# Mutating a nanobody against an HxlR-type helix-turn-helix protein

The target is an HxlR-type helix-turn-helix (HTH) domain-containing protein from Pseudomonadota. The site is a largely hydrophobic helical surface with charged residues and a loop alongside it.

Target sequence: MDLTTSNDRIRHVFGECRRVAPVLARVGDKWSVLVIMALIDGPCRFNALKRRIDGISQQMLTRVLKLLERDGMVTRTTYPTNPPQVEYALTELGLSLSEPVMALGSWVRGNIDRIEDARERYDGRVGAGPA

The binder is a 123-residue nanobody, with this starting sequence: QVQLQESGGGLVQAGGSLRLSCAASGQDVGNYLIGWFRQAPGKEREFVALIGLFFGTTYYADSVQGRFTISRDNAETTVYLQMNSLKPEDTAVYYCAAIKLGGFRTASAVRYWGQGTQVTVSS

Predicted complex (target, then binder):
Amino acid sequence: MDLTTSNDRIRHVFGECRRVAPVLARVGDKWSVLVIMALIDGPCRFNALKRRIDGISQQMLTRVLKLLERDGMVTRTTYPTNPPQVEYALTELGLSLSEPVMALGSWVRGNIDRIEDARERYDGRVGAGPA
Amino acid sequence: QVQLQESGGGLVQAGGSLRLSCAASGQDVGNYLIGWFRQAPGKEREFVALIGLFFGTTYYADSVQGRFTISRDNAETTVYLQMNSLKPEDTAVYYCAAIKLGGFRTASAVRYWGQGTQVTVSS
Repeated sequence: MDLTTSNDRIRHVFGECRRVAPVLARVGDKWSVLVIMALIDGPCRFNALKRRIDGISQQMLTRVLKLLERDGMVTRTTYPTNPPQVEYALTELGLSLSEPVMALGSWVRGNIDRIEDARERYDGRVGAGPA
Repeated sequence: QVQLQESGGGLVQAGGSLRLSCAASGQDVGNYLIGWFRQAPGKEREFVALIGLFFGTTYYADSVQGRFTISRDNAETTVYLQMNSLKPEDTAVYYCAAIKLGGFRTASAVRYWGQGTQVTVSS
């Protein structure tokens, strides 16, 4: 293995991390995930989203929706009513994210007893610690 | 594929109540929202009610808001429609529906229909 090939792979990996990491941050962000999950039920107006997602602030919801729109996961449609009405909907790309999110939730549900047992063992060990 | 089995329809006097049930099963059932549509004689199928996938948010047509309640059991295999304060204009065939995720709550978004159950409300 020559150094040139190794350096190219390292630069490619770091380049891919810089491109991928912001999108992975969306998947790991509680509010972004909850917005995506709320829009699975269909298109939705801002105030309905805010009511559906317990605890989200107007400022946070605005920021999340803009980030999701910028990533092509959500569309914003303004209807020419009086007053104008705005709806948010998942794109095909945004909807495709629901599958991995559902799979992650299923993994947690299937393993929650094991995780809680491990947490209890850790808490008992730390509490009983090496005095 | 998704299988939908409705039950609970029948004849009832105005002001009365009925409870419809829809048993939803199949390999792909988790990929759909389960809800209710209805079709009155001579009319197109219209949305009645839907229960959301993750938050349990309930959605109702304006004509039934406050009178109908949609719910599902703890195993999430059966969706119920409790219909109270029934009116003659509620007379229709009621269909359980498997609705595409992310789509509008219209008949065009439905992928699978149940066979329907008749609800008749006499005055």

Every structure and outcome here is a prediction, with no measured affinity behind it. Residues are numbered sequentially along each chain, without an antibody numbering scheme.

At the start, the binder's CDR2 loop faces the target's Leu34, Met37, Ala38, Ile40, Asp41, Arg52 and Met102, while CDR3 runs past target residues Ile40 to Pro43. Each round mutates the parent, meaning the best design so far.

## Round 1: L101M

What happens when Leu101 in the binder's CDR3 becomes methionine?

Result: The mutation is predicted to be harmless, with no clear gain, and the parent stays. Leu101 rests against the target's Ile40. Methionine keeps that contact and also reaches the target's Leu95. A flexible hydrophobic chain suits these neighbours, but the extra reach appears to add little.

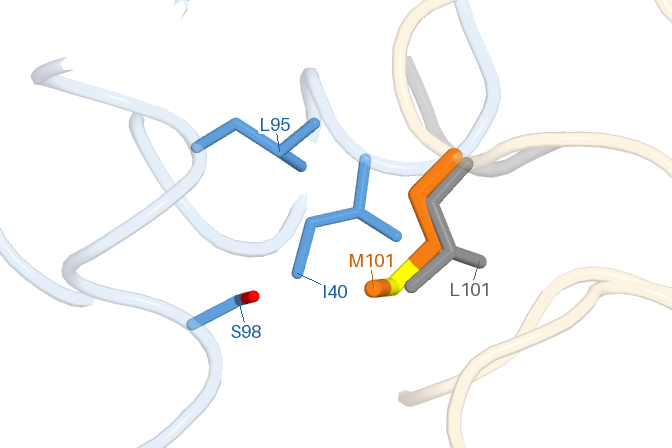
L101M beside target Ile40, Leu95 and Ser98, with the old side chain gray, the new one orange and target residues blue. Only one of the repeated predictions is pictured each time, with dashes for its possible hydrogen bonds; some don't hold up in repeat predictions, and the text doesn't count them.

## Round 2: F54G/F104Y

How does the binder fare with glycine at 54 in CDR2 and tyrosine at 104 in CDR3?

Result: Predicted affinity is about unchanged, so neither mutation is kept. Phe54 lies against the target's Met37, Ile40 and Met102, whereas glycine only grazes Met37 and Asp41. The binder's Thr57 also loses its hydrogen bond to target Arg52. Meanwhile, Tyr104 keeps phenylalanine's contact with target Pro43 and adds hydrogen bonds to Tyr79 and Glu87. Gains and losses may cancel, though the pair cannot prove it.

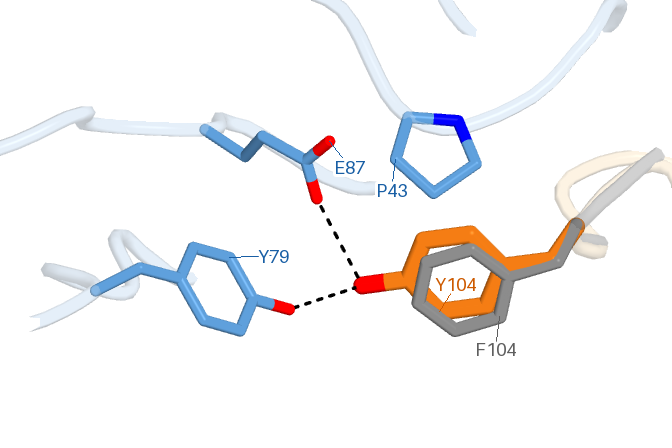
F104Y with target Pro43, Tyr79 and Glu87.

## Round 3: G103N

What does asparagine do in place of the binder's Gly103, in CDR3?

Result: G103N is expected to reduce affinity sharply and is dropped. Gly103 only brushes the target's Asp41, Gly42 and Pro43, and the variant cannot be placed reliably on the target. Such light contacts do not explain so large a loss.

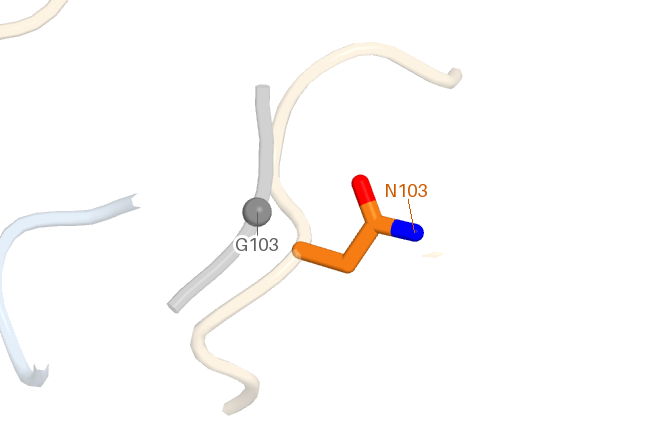
G103N, with no target residue near enough to be drawn.

## Round 4: F54L

Can leucine stand in for the binder's Phe54?

Result: The variant is predicted to bind more weakly, and the parent stands. Leucine still meets the target's Met37 and Met102 but misses Ile40. Nearby, the binder's Phe55 loses touch with target Ala38 and Arg52, and Thr57 loses its hydrogen bond to Arg52. The ring may help seat CDR2, although glycine here brought no net loss when paired with F104Y.

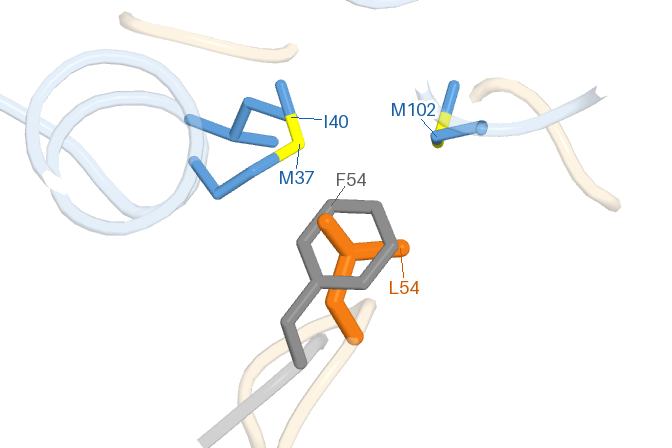
F54L among target Met37, Ile40 and Met102.

## Round 5: G102S

What if the binder's Gly102, in CDR3, becomes serine?

Result: This is predicted to impair binding severely and is discarded. Gly102 forms a backbone-to-backbone hydrogen bond with the target's Ile40, while the serine variant has no dependable binding mode. Such a close approach may leave no room for a side chain, or may need a backbone shape that favors glycine.

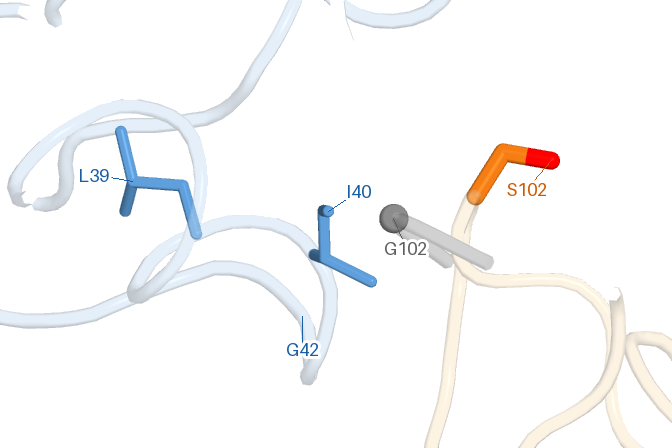
G102S overlaid on the parent's pose, with target Leu39, Ile40 and Gly42.

## Round 6: G52D

How does aspartate fare at the binder's Gly52, in CDR2?

Result: It is predicted to be very harmful, so glycine stays. Gly52 sits at the edge of contact with the target's Asp41, and the variant finds no convincing fit. Crowding is a plausible cause, perhaps worsened by bringing two negative charges together.

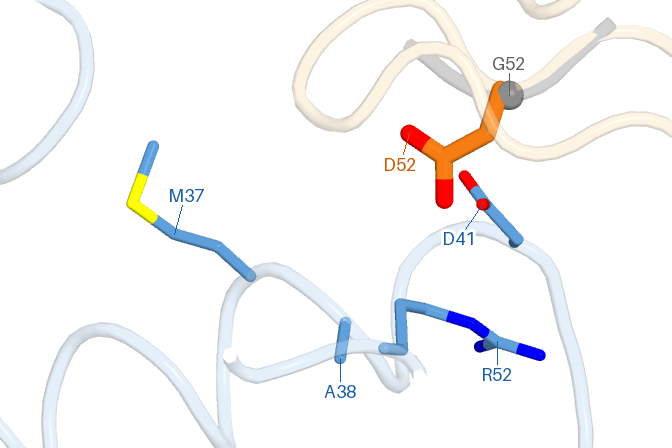
G52D overlaid on the parent's pose, with target Met37, Ala38, Asp41 and Arg52.

## Round 7: L101F/G103R

What comes of putting phenylalanine at 101 and arginine at 103 in the binder's CDR3?

Result: The pair is expected to reduce affinity greatly and is not kept. In the parent, Leu101 touches target Ile40 and Gly103 skims the loop just after it. The variant yields no trustworthy complex. Both side chains grow, and either or both could be responsible.

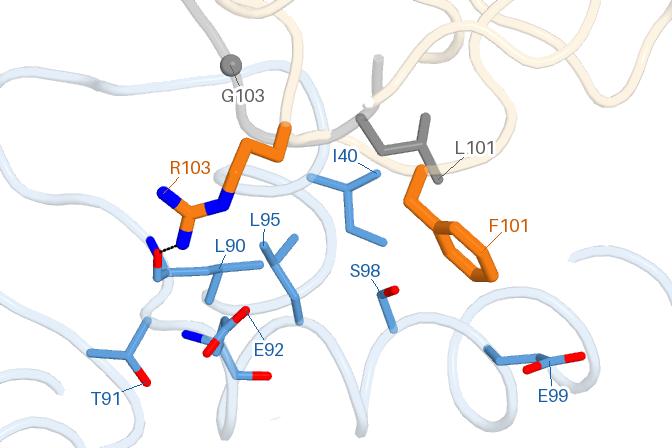
L101F/G103R with target Ile40, Leu90, Thr91, Glu92, Leu95, Ser98 and Glu99.

## Round 8: Y59K

What happens when lysine replaces Tyr59 in the binder's CDR2?

Result: The variant is predicted to bind far more weakly and is set aside. Tyr59 lies against the target's Asp41 and Arg52 and hydrogen-bonds to both. With lysine, the binder's placement becomes uncertain. A positive charge could suit Asp41 but may be repelled by Arg52, and the flat ring is gone.

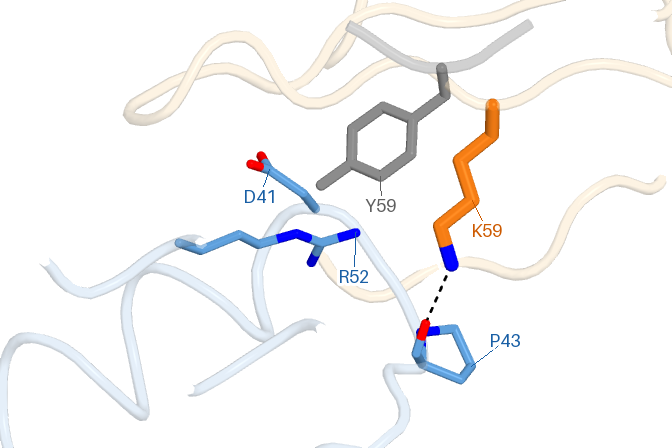
Y59K with target Asp41, Pro43 and Arg52.

## Round 9: Y59Q/G102H

How do glutamine at binder position 59 and histidine at 102 work together?

Result: They are predicted to impair binding badly, and the parent is unchanged. No reliable pose emerges. The mutations replace the tyrosine that spans target Asp41 and Arg52 and the glycine that bonds to Ile40, so the blame cannot be divided.

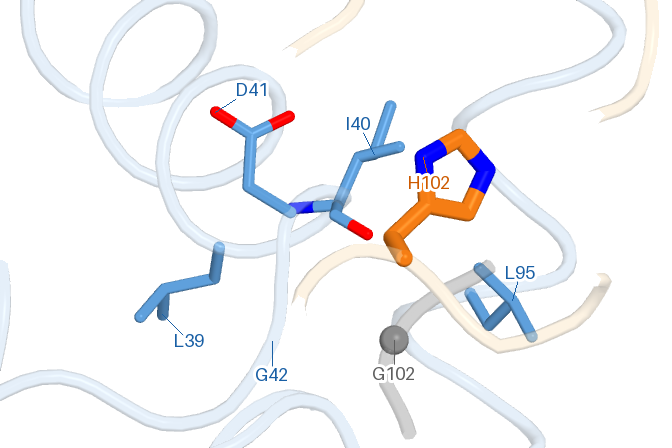
G102H overlaid on the parent's pose, with target Leu39, Ile40, Asp41, Gly42 and Leu95.

## Round 10: G52Y/F55P

What follows when the binder's CDR2 takes tyrosine at 52 and proline at 55?

Result: The combination is expected to reduce affinity and is dropped. The binder adopts a different pose. Tyr52, replacing a glycine near target Asp41, hydrogen-bonds to the target's Glu99 and leans on Met102. Phe55 covers target Leu34, Met37, Ala38 and Arg52, whereas proline meets only Met37 and Met102. The new contacts apparently do not make up for the original fit.

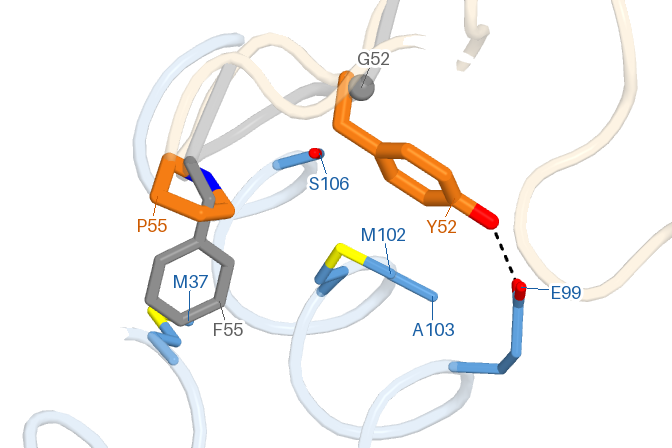
G52Y/F55P with the old binder overlaid on the new pose, beside target Met37, Glu99, Met102, Ala103 and Ser106.

## Round 11: Y59L

What about leucine in place of the binder's Tyr59?

Result: Y59L is predicted to be highly harmful, so tyrosine remains. The variant has no well-defined position on the target. Leucine offers hydrophobic bulk but cannot hydrogen-bond through its side chain, which probably makes it a poor partner for the target's Asp41 and Arg52.

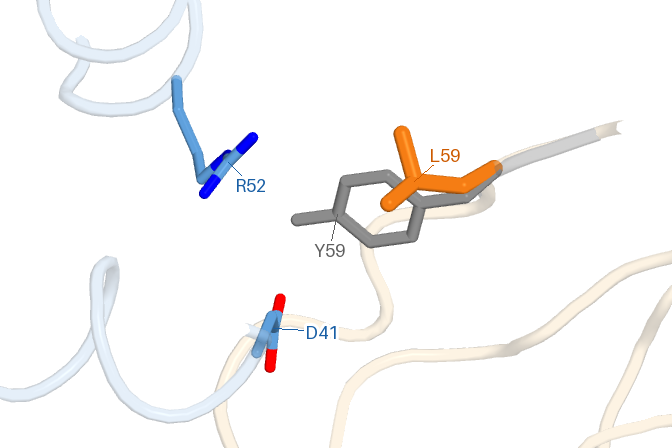
Y59L overlaid on the parent's pose, with target Asp41 and Arg52.

## Round 12: F104R

How does arginine fare at the binder's Phe104?

Result: F104R is expected to enhance affinity, and this variant becomes the parent. Phenylalanine touches only the target's Pro43. Arginine keeps that contact, hydrogen-bonds to target Tyr79 and forms a salt bridge with Glu87, both in strands. Its long stem and charged tip seem to suit a spot that is nonpolar nearby and polar farther out. Tyrosine reached the same partners in round 2, without a charge.

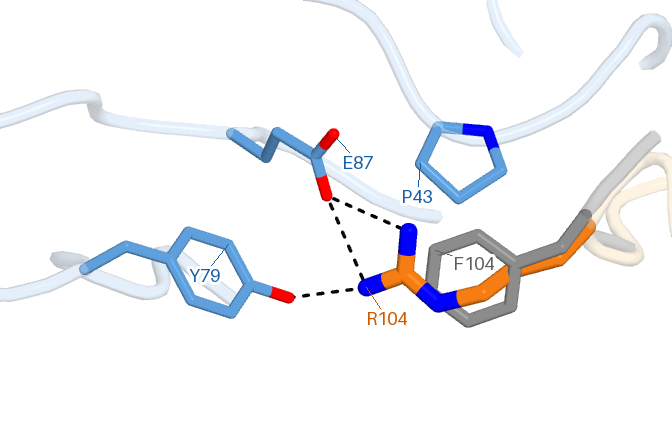
F104R with target Pro43, Tyr79 and Glu87.

## Round 13: L101I/G102E

What do isoleucine at 101 and glutamate at 102 do to the binder's CDR3?

Result: This variant is predicted to bind much more weakly than the new parent and is discarded. Both original residues engage the target's Ile40, but the variant gives no credible complex. Round 5 casts suspicion on the loss of Gly102, though isoleucine may contribute.

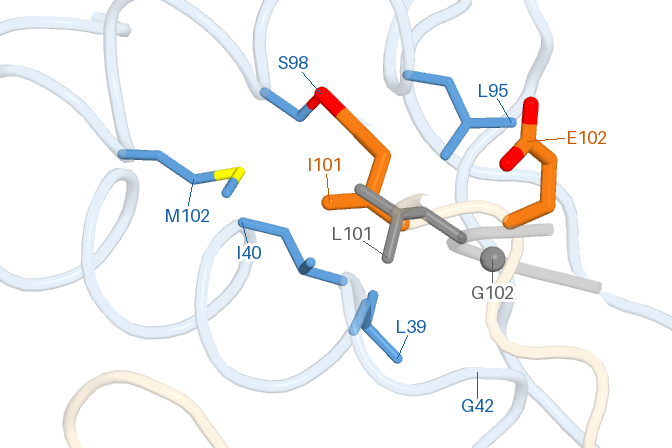
L101I/G102E with target Leu39, Ile40, Gly42, Leu95, Ser98 and Met102.

## Round 14: Y59N

Can asparagine take over from the binder's Tyr59?

Result: The mutation is predicted to impair binding and is not kept. Asparagine gives up the hydrogen bonds to target Asp41 and Arg52 and only skims Arg52. The binder's Leu53 also loses its contact with target Ile40. Asparagine is polar, but it seems too short to do tyrosine's job.

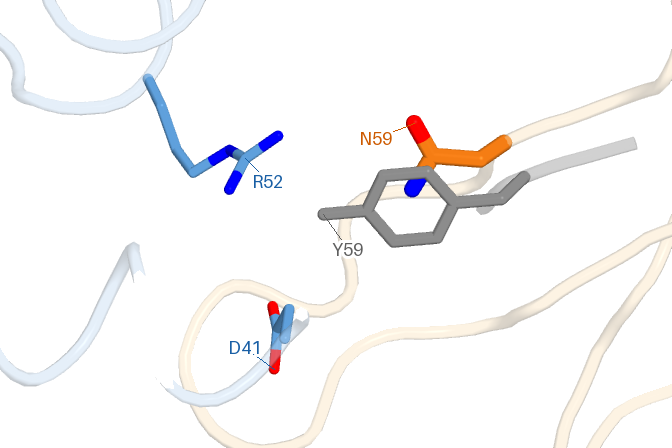
Y59N with target Asp41 and Arg52.

## Round 15: T57L/Y59F

What if the binder's CDR2 carries leucine at 57 and phenylalanine at 59?

Result: The pair is expected to reduce affinity substantially, and the parent holds. Leu57 still touches target Arg52, and Phe59 touches Asp41 and Arg52, but both lack the hydroxyls that hydrogen-bonded there. The binder's Leu53 loses target Ile40, and Phe55 loses Ala38 and Arg52. A new hydrogen bond from binder Arg105 to the backbone of target Pro43 does not compensate. These charged target residues appear to need polar partners, though neither mutation is tested alone.

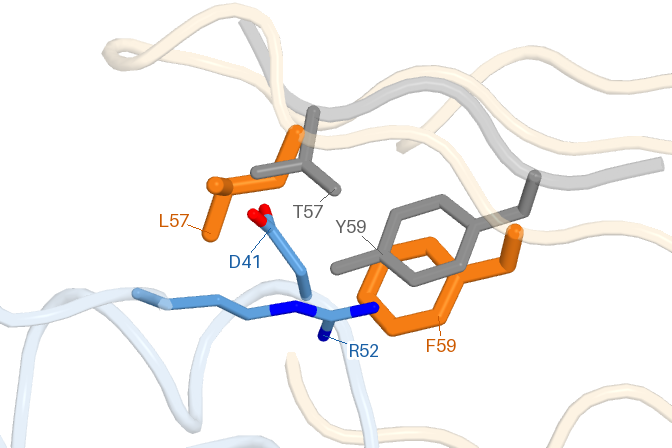
T57L/Y59F with target Asp41 and Arg52.

## Round 16: G52N

What does asparagine do at the binder's Gly52?

Result: It is predicted to be very harmful and is dropped. Asn52 hydrogen-bonds to target Asp41, which glycine hardly reaches, but the pose shifts. The binder's Leu53 loses its contact with Ile40 and its backbone hydrogen bond to Asp41. Binder Phe54 leaves Met37 for the target's Gly105, Ser106 and Arg109. Every replacement at 52 has accompanied a lost or altered pose, suggesting that space is tight.

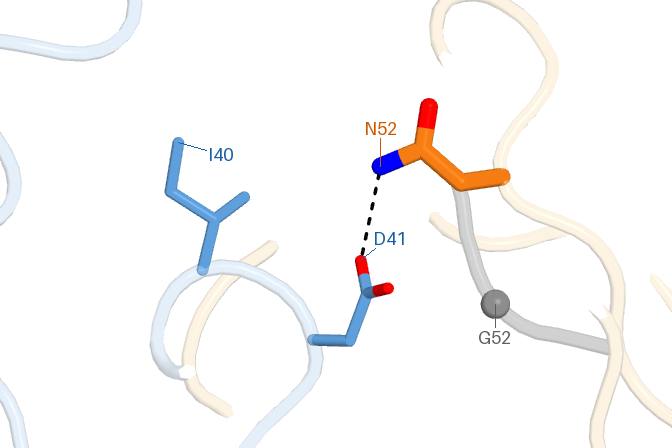
G52N with target Ile40 and Asp41.

## Round 17: N31K/G103K

How does the binder respond to lysines at 31 in CDR1 and 103 in CDR3?

Result: The pair is predicted to improve binding, and both mutations join F104R in the parent. Position 31 makes no lasting target contact before or after. Lys103, like glycine, only brushes target Asp41, Gly42 and Pro43. Elsewhere, the binder's Phe54 gains target Leu34, while Leu101 loses Ile40.

These contacts do not explain the gain, and neither lysine can take sole credit. Added positive charge near acidic target residues is one possibility. Despite rounds 3 and 7, position 103 can evidently hold a side chain in this background.

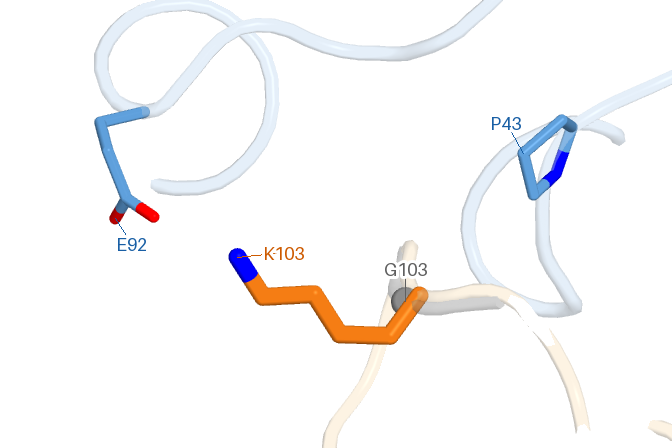
G103K with target Pro43 and Glu92.

## Round 18: F55H/G102I

What happens with histidine at binder position 55 and isoleucine at 102?

Result: The variant is predicted to bind far more weakly and is not carried forward. Its placement is unresolved. Histidine is more polar than Phe55, which covers target Leu34, Met37, Ala38 and Arg52, and isoleucine adds bulk where Gly102 bonds to Ile40. Either could disrupt the fit.

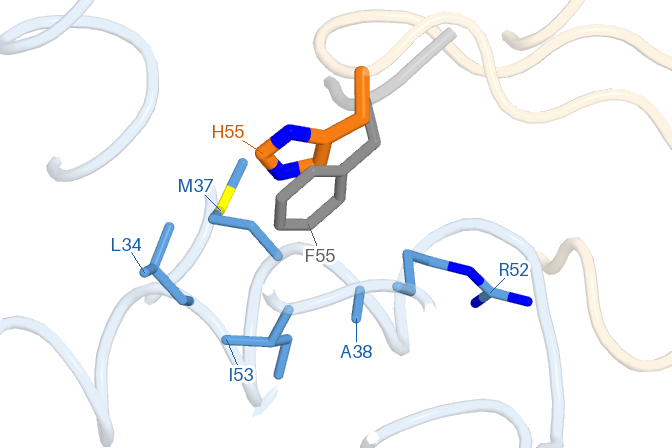
F55H overlaid on the parent's pose, with target Leu34, Met37, Ala38, Arg52 and Ile53.

## The final design: N31K/G103K/F104R

The best design overall comes from round 17. It is predicted to bind much more tightly than the starting nanobody, although confidence in its modelled interface is only moderate.

Final sequence: QVQLQESGGGLVQAGGSLRLSCAASGQDVGKYLIGWFRQAPGKEREFVALIGLFFGTTYYADSVQGRFTISRDNAETTVYLQMNSLKPEDTAVYYCAAIKLGKRRTASAVRYWGQGTQVTVSS

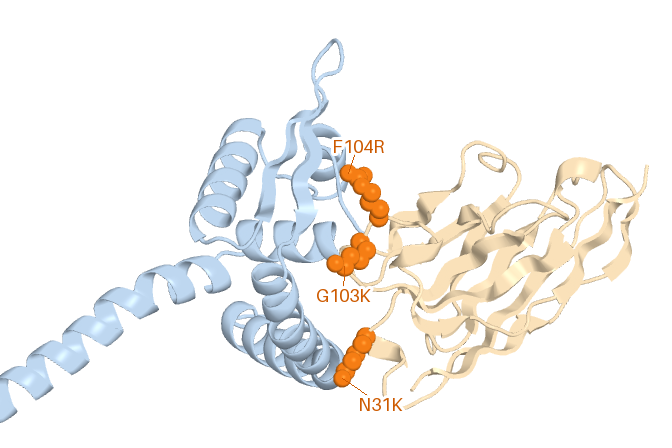
The final complex, with the target pale blue, the binder pale orange and the side chains of N31K/G103K/F104R as orange spheres.

## What this target wants from a binder

The predictions favor hydrophobic cover over the helical surface. The binder's Phe54 and Phe55 lie against target Leu34 and Met37, Leu53 meets Ile40, and Leu101 ends up beside Leu95. Methionine is tolerated at 101, while leucine is a poorer choice at 54.

The target's Asp41 and Arg52 appear to want hydrogen-bonding partners with the right reach. Binder Tyr59 serves both, and Thr57 bonds to Arg52. Binder Leu33, Leu53 and Arg105 also gather around Asp41.

At binder position 104, the predictions favor arginine, which runs past target Pro43 to Tyr79 and Glu87. They also favor lysines at 31 and 103 as a pair, for reasons that remain unclear.

They argue against replacing the binder's Gly52, Gly102 or Tyr59, against asparagine at 103, and against adding a hydrogen bond at the cost of displacing CDR2.